# An antibody Fv against a RelE/ParE family toxin

A binder at this site has to cover exposed hydrophobic side chains while accommodating charges of both signs, with glutamates and arginines lying close to aromatic rings. The target is a type II toxin-antitoxin system RelE/ParE family toxin from Sphingomonadaceae, possibly a single domain of it, and the binder is an antibody Fv.

Target sequence: MKLEFAAEAEADLEAIAAFIARDSLQQALRFIAELREACESLTTFPRRFPVAHQDKRGEVRKALYGNYLIFFKIEEETIYVIHILHGATDYEVRFPAP

Starting Fv: VH: EVQLQESGPSLVKPSQTLSLTCSVTGDSITFGVWSWIRKFPGNKLEYMGYIDFSGGYVYHPSLKSRISITRDTSKNQYYLQLNSVTTEDTATYYCARGLLSYWGQGTSVTVSS VL: DIVLTQSPATLSVTPGDSVSLSCRASQSVESFLHWYQQKSHESPRLLIKYASTLESGIPSRFSGSGSGTDFTLSINSVETEDFGMYFCQQNFYESATFGGGTKLEIK

Backbone model:
């Protein structure tokens, strides 16, 4: 099972890191490492996570880590992380309409 | 090197609760998928459930009312609790990681009066 | 629930024979089908993952093929250490299920 990050998800990680680094660079790096580890865990039983949104290209699933939601798709043998957003974010506006 | 070791009672009376511990060394259980599997007399395997960073999951319909899978990441251990056991729960119990590439040695549990 | 049906239930062979073991799924599991060996008094051992990928440290005489609903484990020139139980397992859905197993025994 392969893990890939969309450009938008990499940008999300950078934004999360920048936000936390305002208080502590060490904590920012540590949390980003934890988020990446949580994403690696998605490769086993990825369908255990609920569908958050369905668009014309398929199902988007979500996994909660800390206060952040990891949004991903399963495409053949690849987990494709498309967004990582704070749980309080109105994330429905970030996804294409059905 | 990841190692898993099951521990718990070898004999449990019917209607009691079976409680098992899996102790993990060589990797943190914080991430990944950590499973419980059992082998019945007659060499039949049953996948019982798992736990990951989002909590414990039991999908098998025959178990979901009786089973609990929990963890303590500070001890690097995860647990199986199976309530209201019968003689049909007599089996060898295994803990395993991920795609079941790492298995414990197994612990034999007999349910008998 | 996804049922994995393994056949034959028992396969008796002489060392040096080549054999094929079947696993059939009641619904498509794509390539999320894995093969395990279990010898007497040992824990199961992963042989093949994702239908055809040989696990590190497993002899090349083991191979897997198939996708969807029909899968095959092949052992080219069976050795004496190969006798034991063989299980297929799927993890395509929310939970894993195992096949009933095939016993490979000496003829």
């Amino acid at each position: 099972m392969k893990l890939e990050f969309a450009a938008e998800a990499e940008a999300d990680l950078e934004a999360i890191a920048a936000f936390i680094a305002r208080d502590s660079l060490q904590q920012a790096l540590r949390f980003i490492a934890e988020l990446r580890e949580a994403c690696e865990s998605l490769t086993t039983f990825p369908r255990r996570f609920p569908v958050a949104h369905q668009d014309k290209r398929g199902e988007v699933r979500k996994a909660l880590y800390g206060n952040y939601l990891i949004f991903f798709k399963i495409e053949e043998e690849t987990i494709y992380v498309i967004h990582i957003l704070h749980g309080a974010t109105d994330y429905e506006v970030r996804f294409p309409a059905p | 090197e990841v190692q898993l070791q099951e521990s718990g009672p070898s004999l449990v009376k019917p209607s009691q609760t079976l409680s098992l511990t899996c102790s993990v060394t060589g990797d943190s259980i914080t991430f990944g998928v950590w499973s419980w599997i059992r082998k019945f007399p007659g060499n039949k395997l049953e996948y019982m459930g798992y736990i990951d960073f989002s909590g414990g999951y039991v999908y098998h319909p025959s178990l979901k009312s009786r089973i609990s899978i929990t963890r303590d990441t500070s001890k690097n251990q995860y647990y199986l609790q199976l309530n209201s056991v019968t003689t049909e729960d007599t089996a060898t119990y295994y803990c395993a990681r991920g795609l079941l590439s790492y298995w414990g040695q197994g612990t034999s549990v007999t349910v008998s009066s | 629930d996804i049922v994995l049906t393994q056949s034959p239930a028992t396969l008796s062979v002489t060392p040096g024979d080549s054999v094929s073991l079947s696993c059939r799924a009641s619904q498509s599991v794509e390539s999320f089908l894995h093969w395990y060996q279990q010898k007497s008094h040992e824990s199961p051992r992963l042989l093949i993952k994702y239908a055809s990928t040989l696990e590190s440290g497993i002899p090349s005489r083991f191979s897997g093929s198939g996708s969807g609903t029909d899968f095959t484990l092949s052992i080219n020139s069976v050795e004496t250490e190969d006798f034991g139980m063989y299980f297929c397992q799927q993890n395509f859905y929310e939970s894993a299920t195992f096949g009933g197993g095939t016993k490979l025994e000496i003829k």

All structures and binding outcomes here are computed predictions, and none has been tested by experiment. Binder residues carry HC (heavy chain) or LC (light chain), and unprefixed residues belong to the target. Numbering is sequential along each chain and follows no antibody scheme.

In the starting model, HC F31 and HC F53 lie against A38 and Y65. HC V33, HC Y47, HC Y50, LC N91 and LC A96 surround F45, while HC D52 forms a salt bridge with R48. The light chain also reaches M1, R47 and E77. Each trial mutates the current lead, initially this design, and is compared with it.

## The interface around F45

In trial 1, HC S54R with LC Y50V/E94G gives a large predicted loss. HC S54 in CDR-H2 only grazes F49, and LC E94 in CDR-L3 is similarly marginal, whereas LC Y50 in CDR-L2 rests on M1. Valine may be too short to cover that methionine, but the variant cannot be placed reliably on the target, so its contacts are unknown.

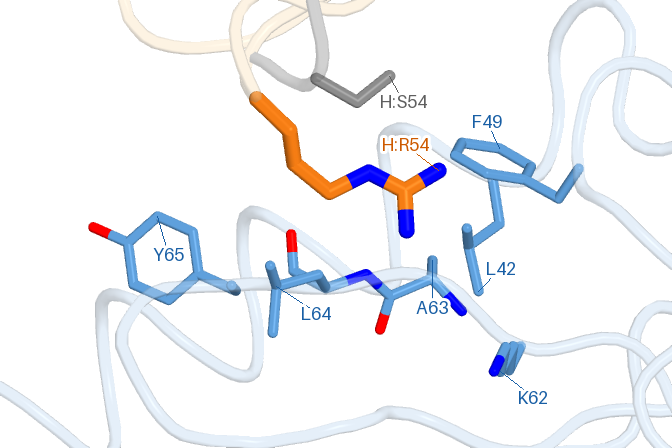
HC S54R near F49, L64 and Y65, with the variant overlaid on the earlier pose; old side chains are gray, new ones orange and target residues blue. Here and below, any dashes link polar atoms that lie close in one sampled model; only those that persist from model to model count as bonds in the text.

Trial 2 combines HC G98R with LC N91S/F92I, and predicted affinity decreases sharply. In the current lead, HC G98 in CDR-H3 skims T44, LC N91 contacts F45, and LC F92 meets R47 through both packing and a backbone hydrogen bond. No dependable pose emerges. Crowding by the arginine and thinner packing from CDR-L3 are both plausible causes.

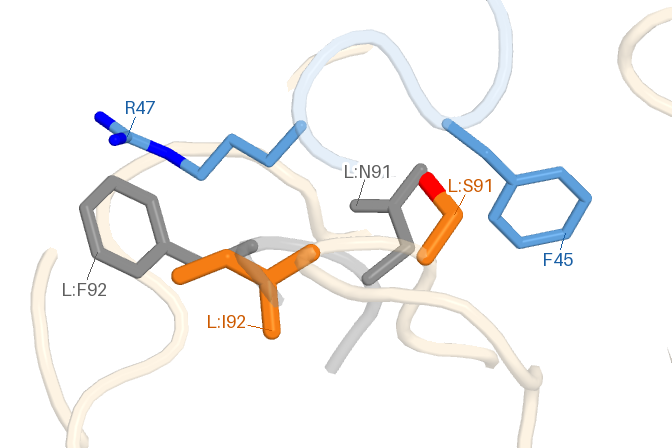
LC N91S/F92I with target F45 and R47.

## The A38 and Y65 patch

HC F31Y/F53Y, in trial 3, is predicted to destabilize the complex severely. HC F31 in CDR-H1 covers E34, E37, A38 and Y65, and HC F53 covers A38, S41 and Y65. Each tyrosine adds a hydroxyl that needs room and, if buried, a hydrogen-bond partner. The patch may not provide these, although the variant's pose is too uncertain to tell.

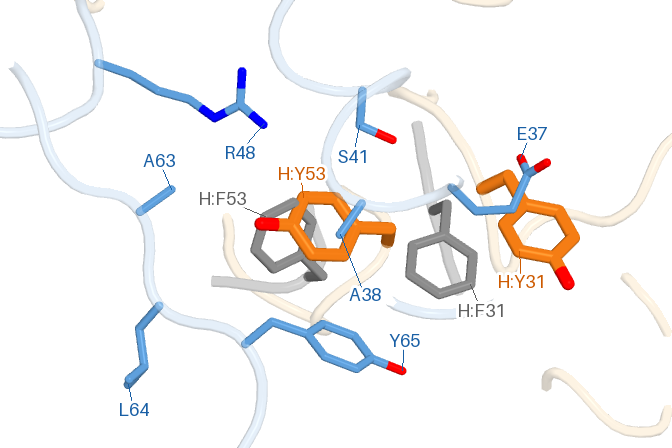
HC F31Y/F53Y with target E37, A38, S41 and Y65.

Predicted affinity decreases in trial 4 with HC F53L and LC Y50H. Leucine stays hydrophobic but lacks the flat ring that meets Y65, and histidine offers M1 a smaller, more polar surface. Either could weaken packing, and there is no trustworthy pose to distinguish them.

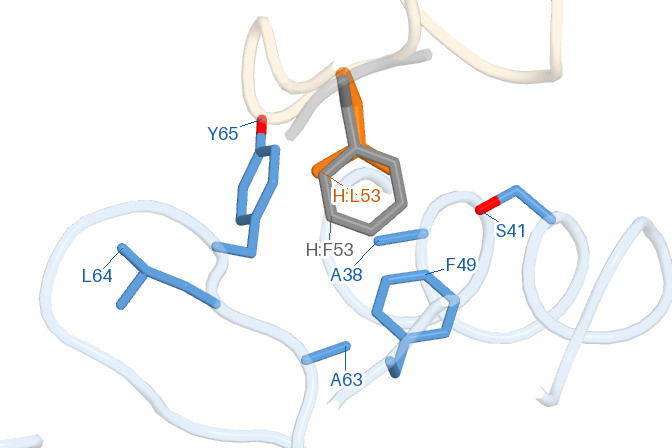
HC F53L with target A38, S41, F49 and Y65.

Trial 5 pairs HC F31N with LC S31T, for a large predicted loss. Asparagine replaces the ring over A38 and Y65 with a small polar amide, while threonine keeps the hydroxyl with which LC S31 can hydrogen-bond to E77. The heavy-chain mutation is chemically the more drastic, but it is not tested alone and the binding mode is unresolved.

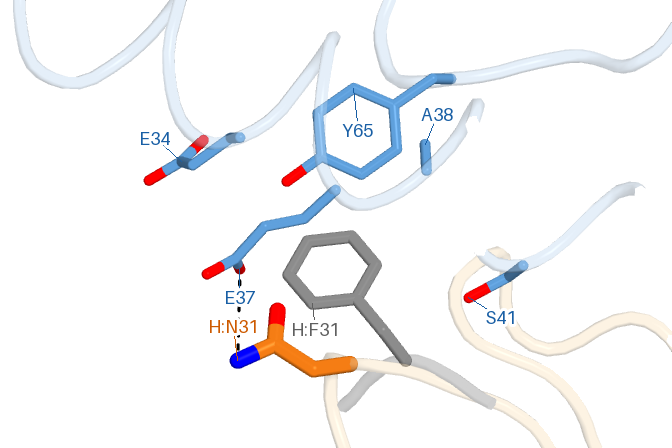
HC F31N with target E34, E37, A38 and Y65.

In trial 6, HC F31Y with LC N91E/E94K is predicted to destabilize the complex, again leaving the pose uncertain. Besides adding a hydroxyl at the Y65 patch, it puts an acid where LC N91 meets hydrophobic F45 and a lysine near R47 and R48. Burying one charge and repelling the other could both be costly.

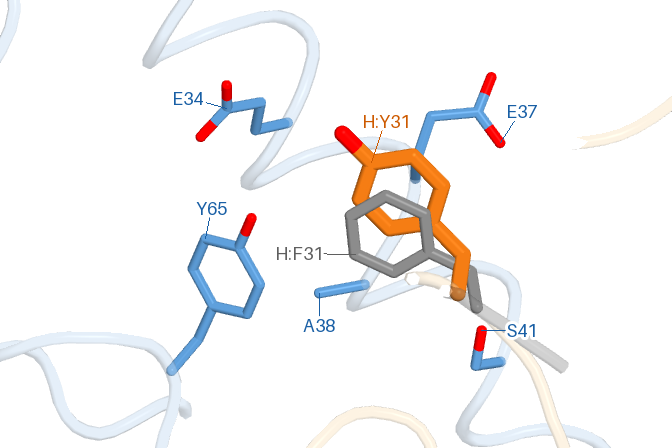
HC F31Y with target E34, E37, A38 and Y65.

## R47, R48 and their surroundings

LC F92Y alone, in trial 7, leaves predicted affinity essentially unchanged. Tyrosine still lies against R47, though the backbone hydrogen bond disappears and LC Y50 gains one to the T43 backbone. This position appears to tolerate either ring, and the mutation is not retained.

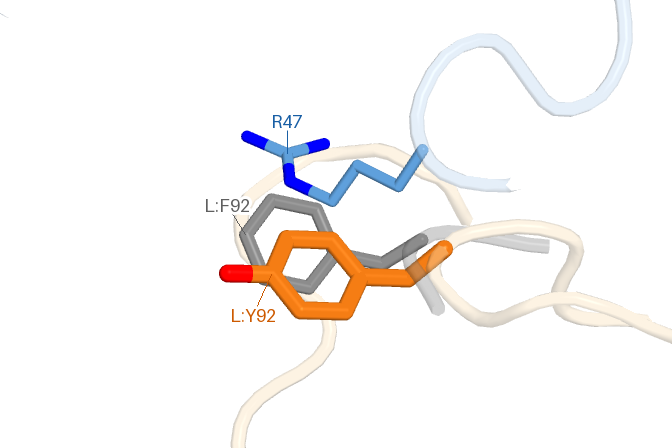
LC F92Y beside target R47.

Trial 8 tests HC S54R alone, with no appreciable predicted gain or loss. Arginine reaches F49 more fully than serine and hydrogen-bonds to the R48 backbone, but also approaches the positive charge of R48. These effects may cancel. The current lead stays, and the result suggests that the loss in trial 1 involves the light-chain mutations.

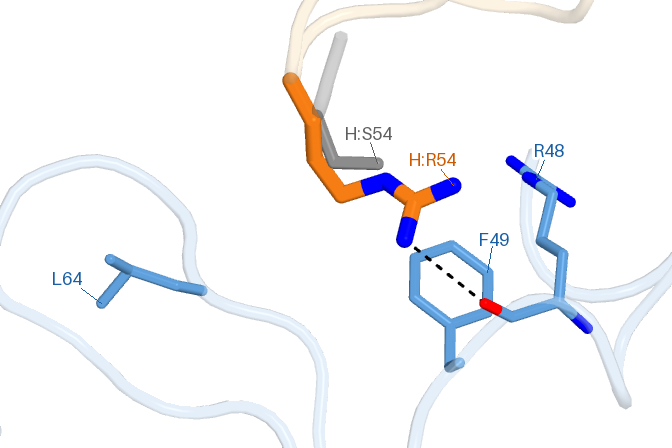
HC S54R with target R48, F49 and L64.

In trial 9, HC G32Y with LC A96T causes a steep decrease in predicted affinity. HC G32 sits just at S41, and LC A96 lies against F45. Both small residues become larger, so steric crowding is a reasonable inference, though no reliable model of the complex is obtained.

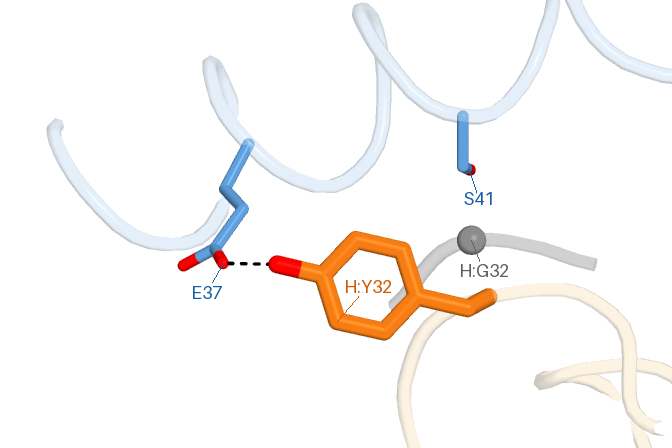
HC G32Y with target E37 and S41.

## The flanks at E34 and M1

LC F32Y/F92Y, in trial 10, is predicted to be about neutral. LC Y32 in CDR-L1 keeps the contact with M1 and adds a hydrogen bond to the E76 backbone, while LC Y92 behaves as in trial 7. The new bond may merely replace one to water. Neither mutation is kept.

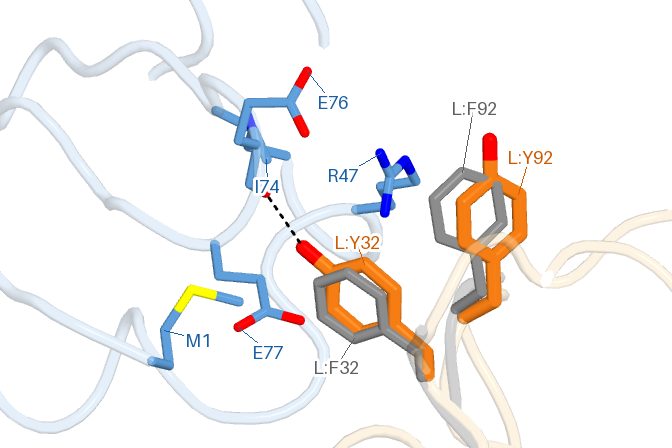
LC F32Y/F92Y with target M1, R47 and E76.

Trial 11 introduces HC T30R with LC Y93E, and predicted affinity increases. HC T30 has no persistent contact, whereas arginine forms a salt bridge with E34 and a hydrogen bond with Y65. LC E93 remains as peripheral to F45 as the tyrosine was. Elsewhere, HC F53 reaches L42, LC E30 pairs with R47, and LC E94 settles against R48. Better charge matching probably contributes, but neither mutation is isolated. Both enter the current lead.

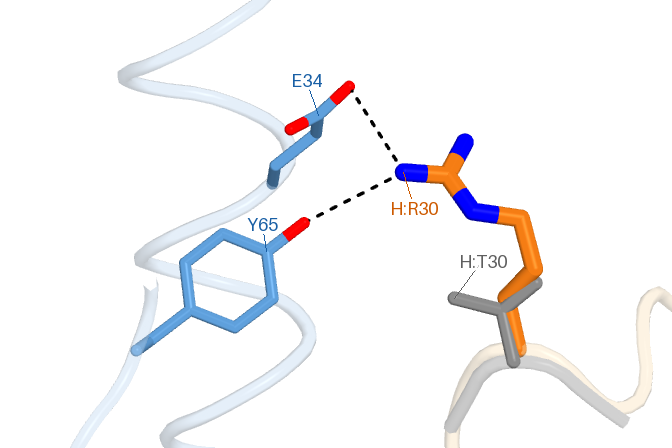
HC T30R with target E34 and Y65.

LC E30L/Y50L, in trial 12, is predicted to destabilize the complex strongly. Leucine cannot form the salt bridge between LC E30 and R47, and it removes the LC Y50 ring from M1 and E77. Either loss could matter, and the variant has no well-defined pose.

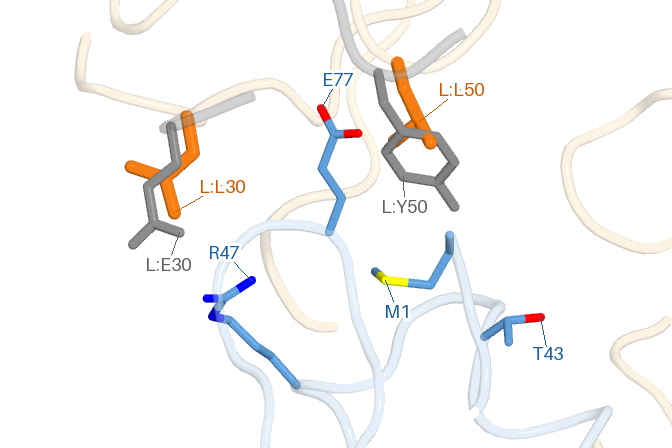
LC E30L/Y50L with target M1, R47 and E77.

Trial 13, LC Y50R/S95D, brings a predicted loss. LC R50 preserves the contacts with M1 and E77 and adds a salt bridge to E77, while LC D95 gives up the serine's faint contact with F45. The contacts do not readily explain the result. An exposed ion pair may not compensate for the ring, or the aspartate may be unfavorable.

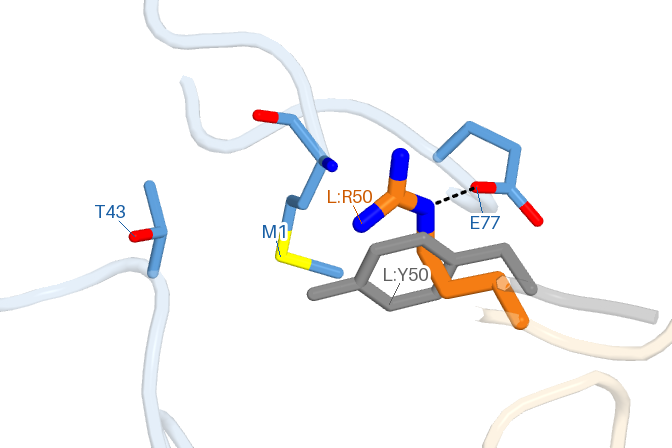
LC Y50R with target M1, T43 and E77.

## The T44 and P46 region

In trial 14, HC L99N is predicted to stabilize the complex and joins the current lead. The CDR-H3 leucine has no consistent target contact, and asparagine only brushes T44, while the backbone hydrogen bond from LC F92 to R47 returns. This single mutation accounts for the predicted gain, but its direct contact explains little. It may act through loop conformation.

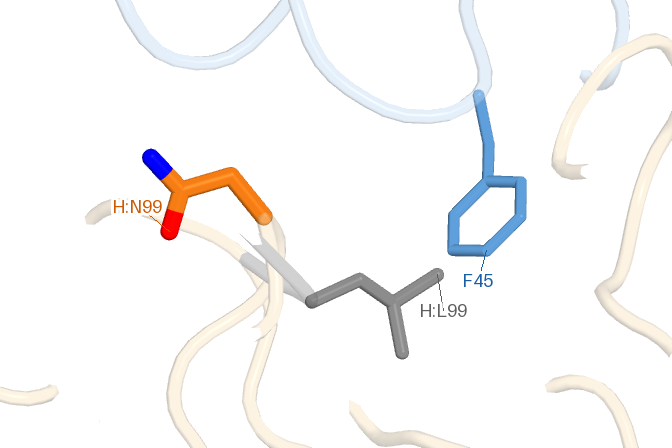
HC L99N near target F45.

Predicted affinity decreases with HC V33I and LC S31L in trial 15. Isoleucine contacts T44 and F45 just as valine does, whereas leucine cannot make the serine's hydrogen bond to E77 and scarcely reaches it. A nonpolar group beside that carboxylate may be unfavorable, or the extra carbon may crowd F45.

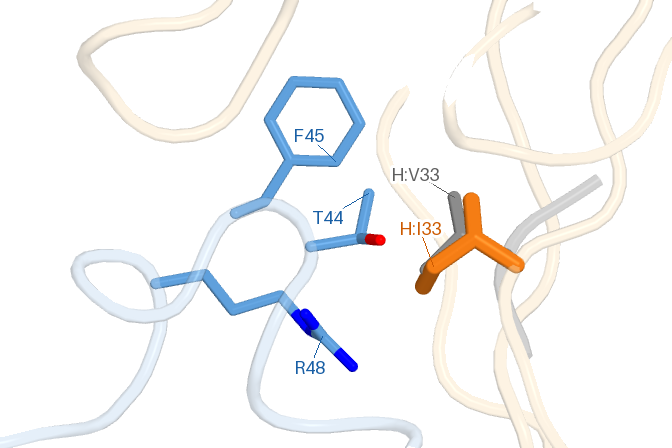
HC V33I with target T44, F45 and R48.

Trial 16 combines HC S54R with LC F32W/S95T for a predicted gain, and all three are carried forward. Tryptophan extends the contact from M1 to P46 and R47. HC R54 lies against F49, where serine has no steady contact, and LC T95 stays marginal to F45. Hydrogen bonds from LC S31 to E77 and from LC Y50 to the M1 backbone are lost. Because HC S54R is neutral in the starting design, the broader indole is a likely contributor, although it is not tested alone.

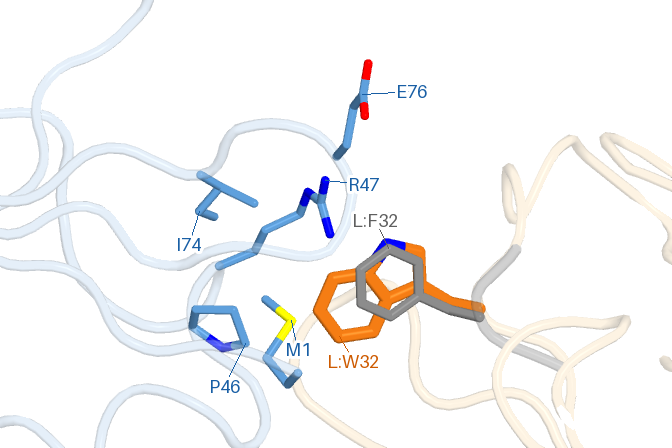
LC F32W with target M1, P46 and R47.

## The complete interface

The best design overall comes from trial 16 and carries HC T30R/S54R/L99N and LC F32W/Y93E/S95T. Its predicted affinity is far above that of the starting Fv, and its interface is modelled with confidence.

Final Fv: VH: EVQLQESGPSLVKPSQTLSLTCSVTGDSIRFGVWSWIRKFPGNKLEYMGYIDFRGGYVYHPSLKSRISITRDTSKNQYYLQLNSVTTEDTATYYCARGNLSYWGQGTSVTVSS VL: DIVLTQSPATLSVTPGDSVSLSCRASQSVESWLHWYQQKSHESPRLLIKYASTLESGIPSRFSGSGSGTDFTLSINSVETEDFGMYFCQQNFEETATFGGGTKLEIK

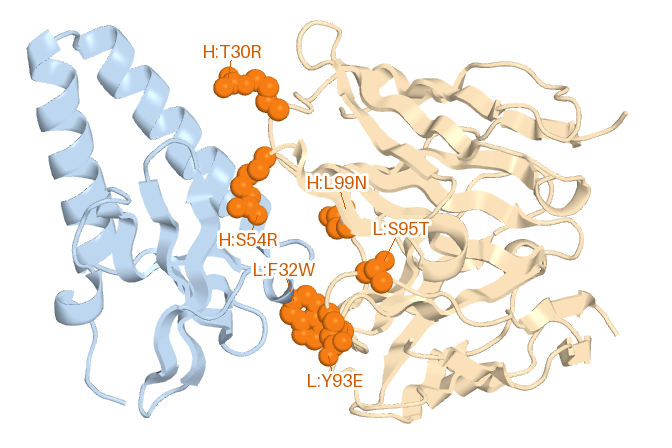
The final complex, with the target pale blue, the binder pale orange and side chains that differ from the start as orange spheres.

The predictions favor a closely fitted core. HC V33, HC Y47, HC Y50, LC N91 and LC A96 enclose F45, phenylalanines at HC 31 and HC 53 cover A38 and Y65, and HC G32 hydrogen-bonds to S41 through its backbone. On the light-chain side they favor aromatic rings: tryptophan at LC 32 across M1, P46 and R47, tyrosine at LC 50 over M1 and E77, and phenylalanine or tyrosine at LC 92 against R47. Around these, the favored design matches charges, pairing HC R30 with E34, HC D52 with R48 and LC E30 with R47. Asparagine is preferred to leucine at HC 99.

The predictions argue against replacing HC F31, HC F53 or LC Y50, removing the LC E30 charge, or adding bulk or charge at the small positions around S41, T44 and F45. These cautions rest on combined mutations, so individual costs remain uncertain. An added hydrogen bond or salt bridge does not by itself ensure a predicted gain.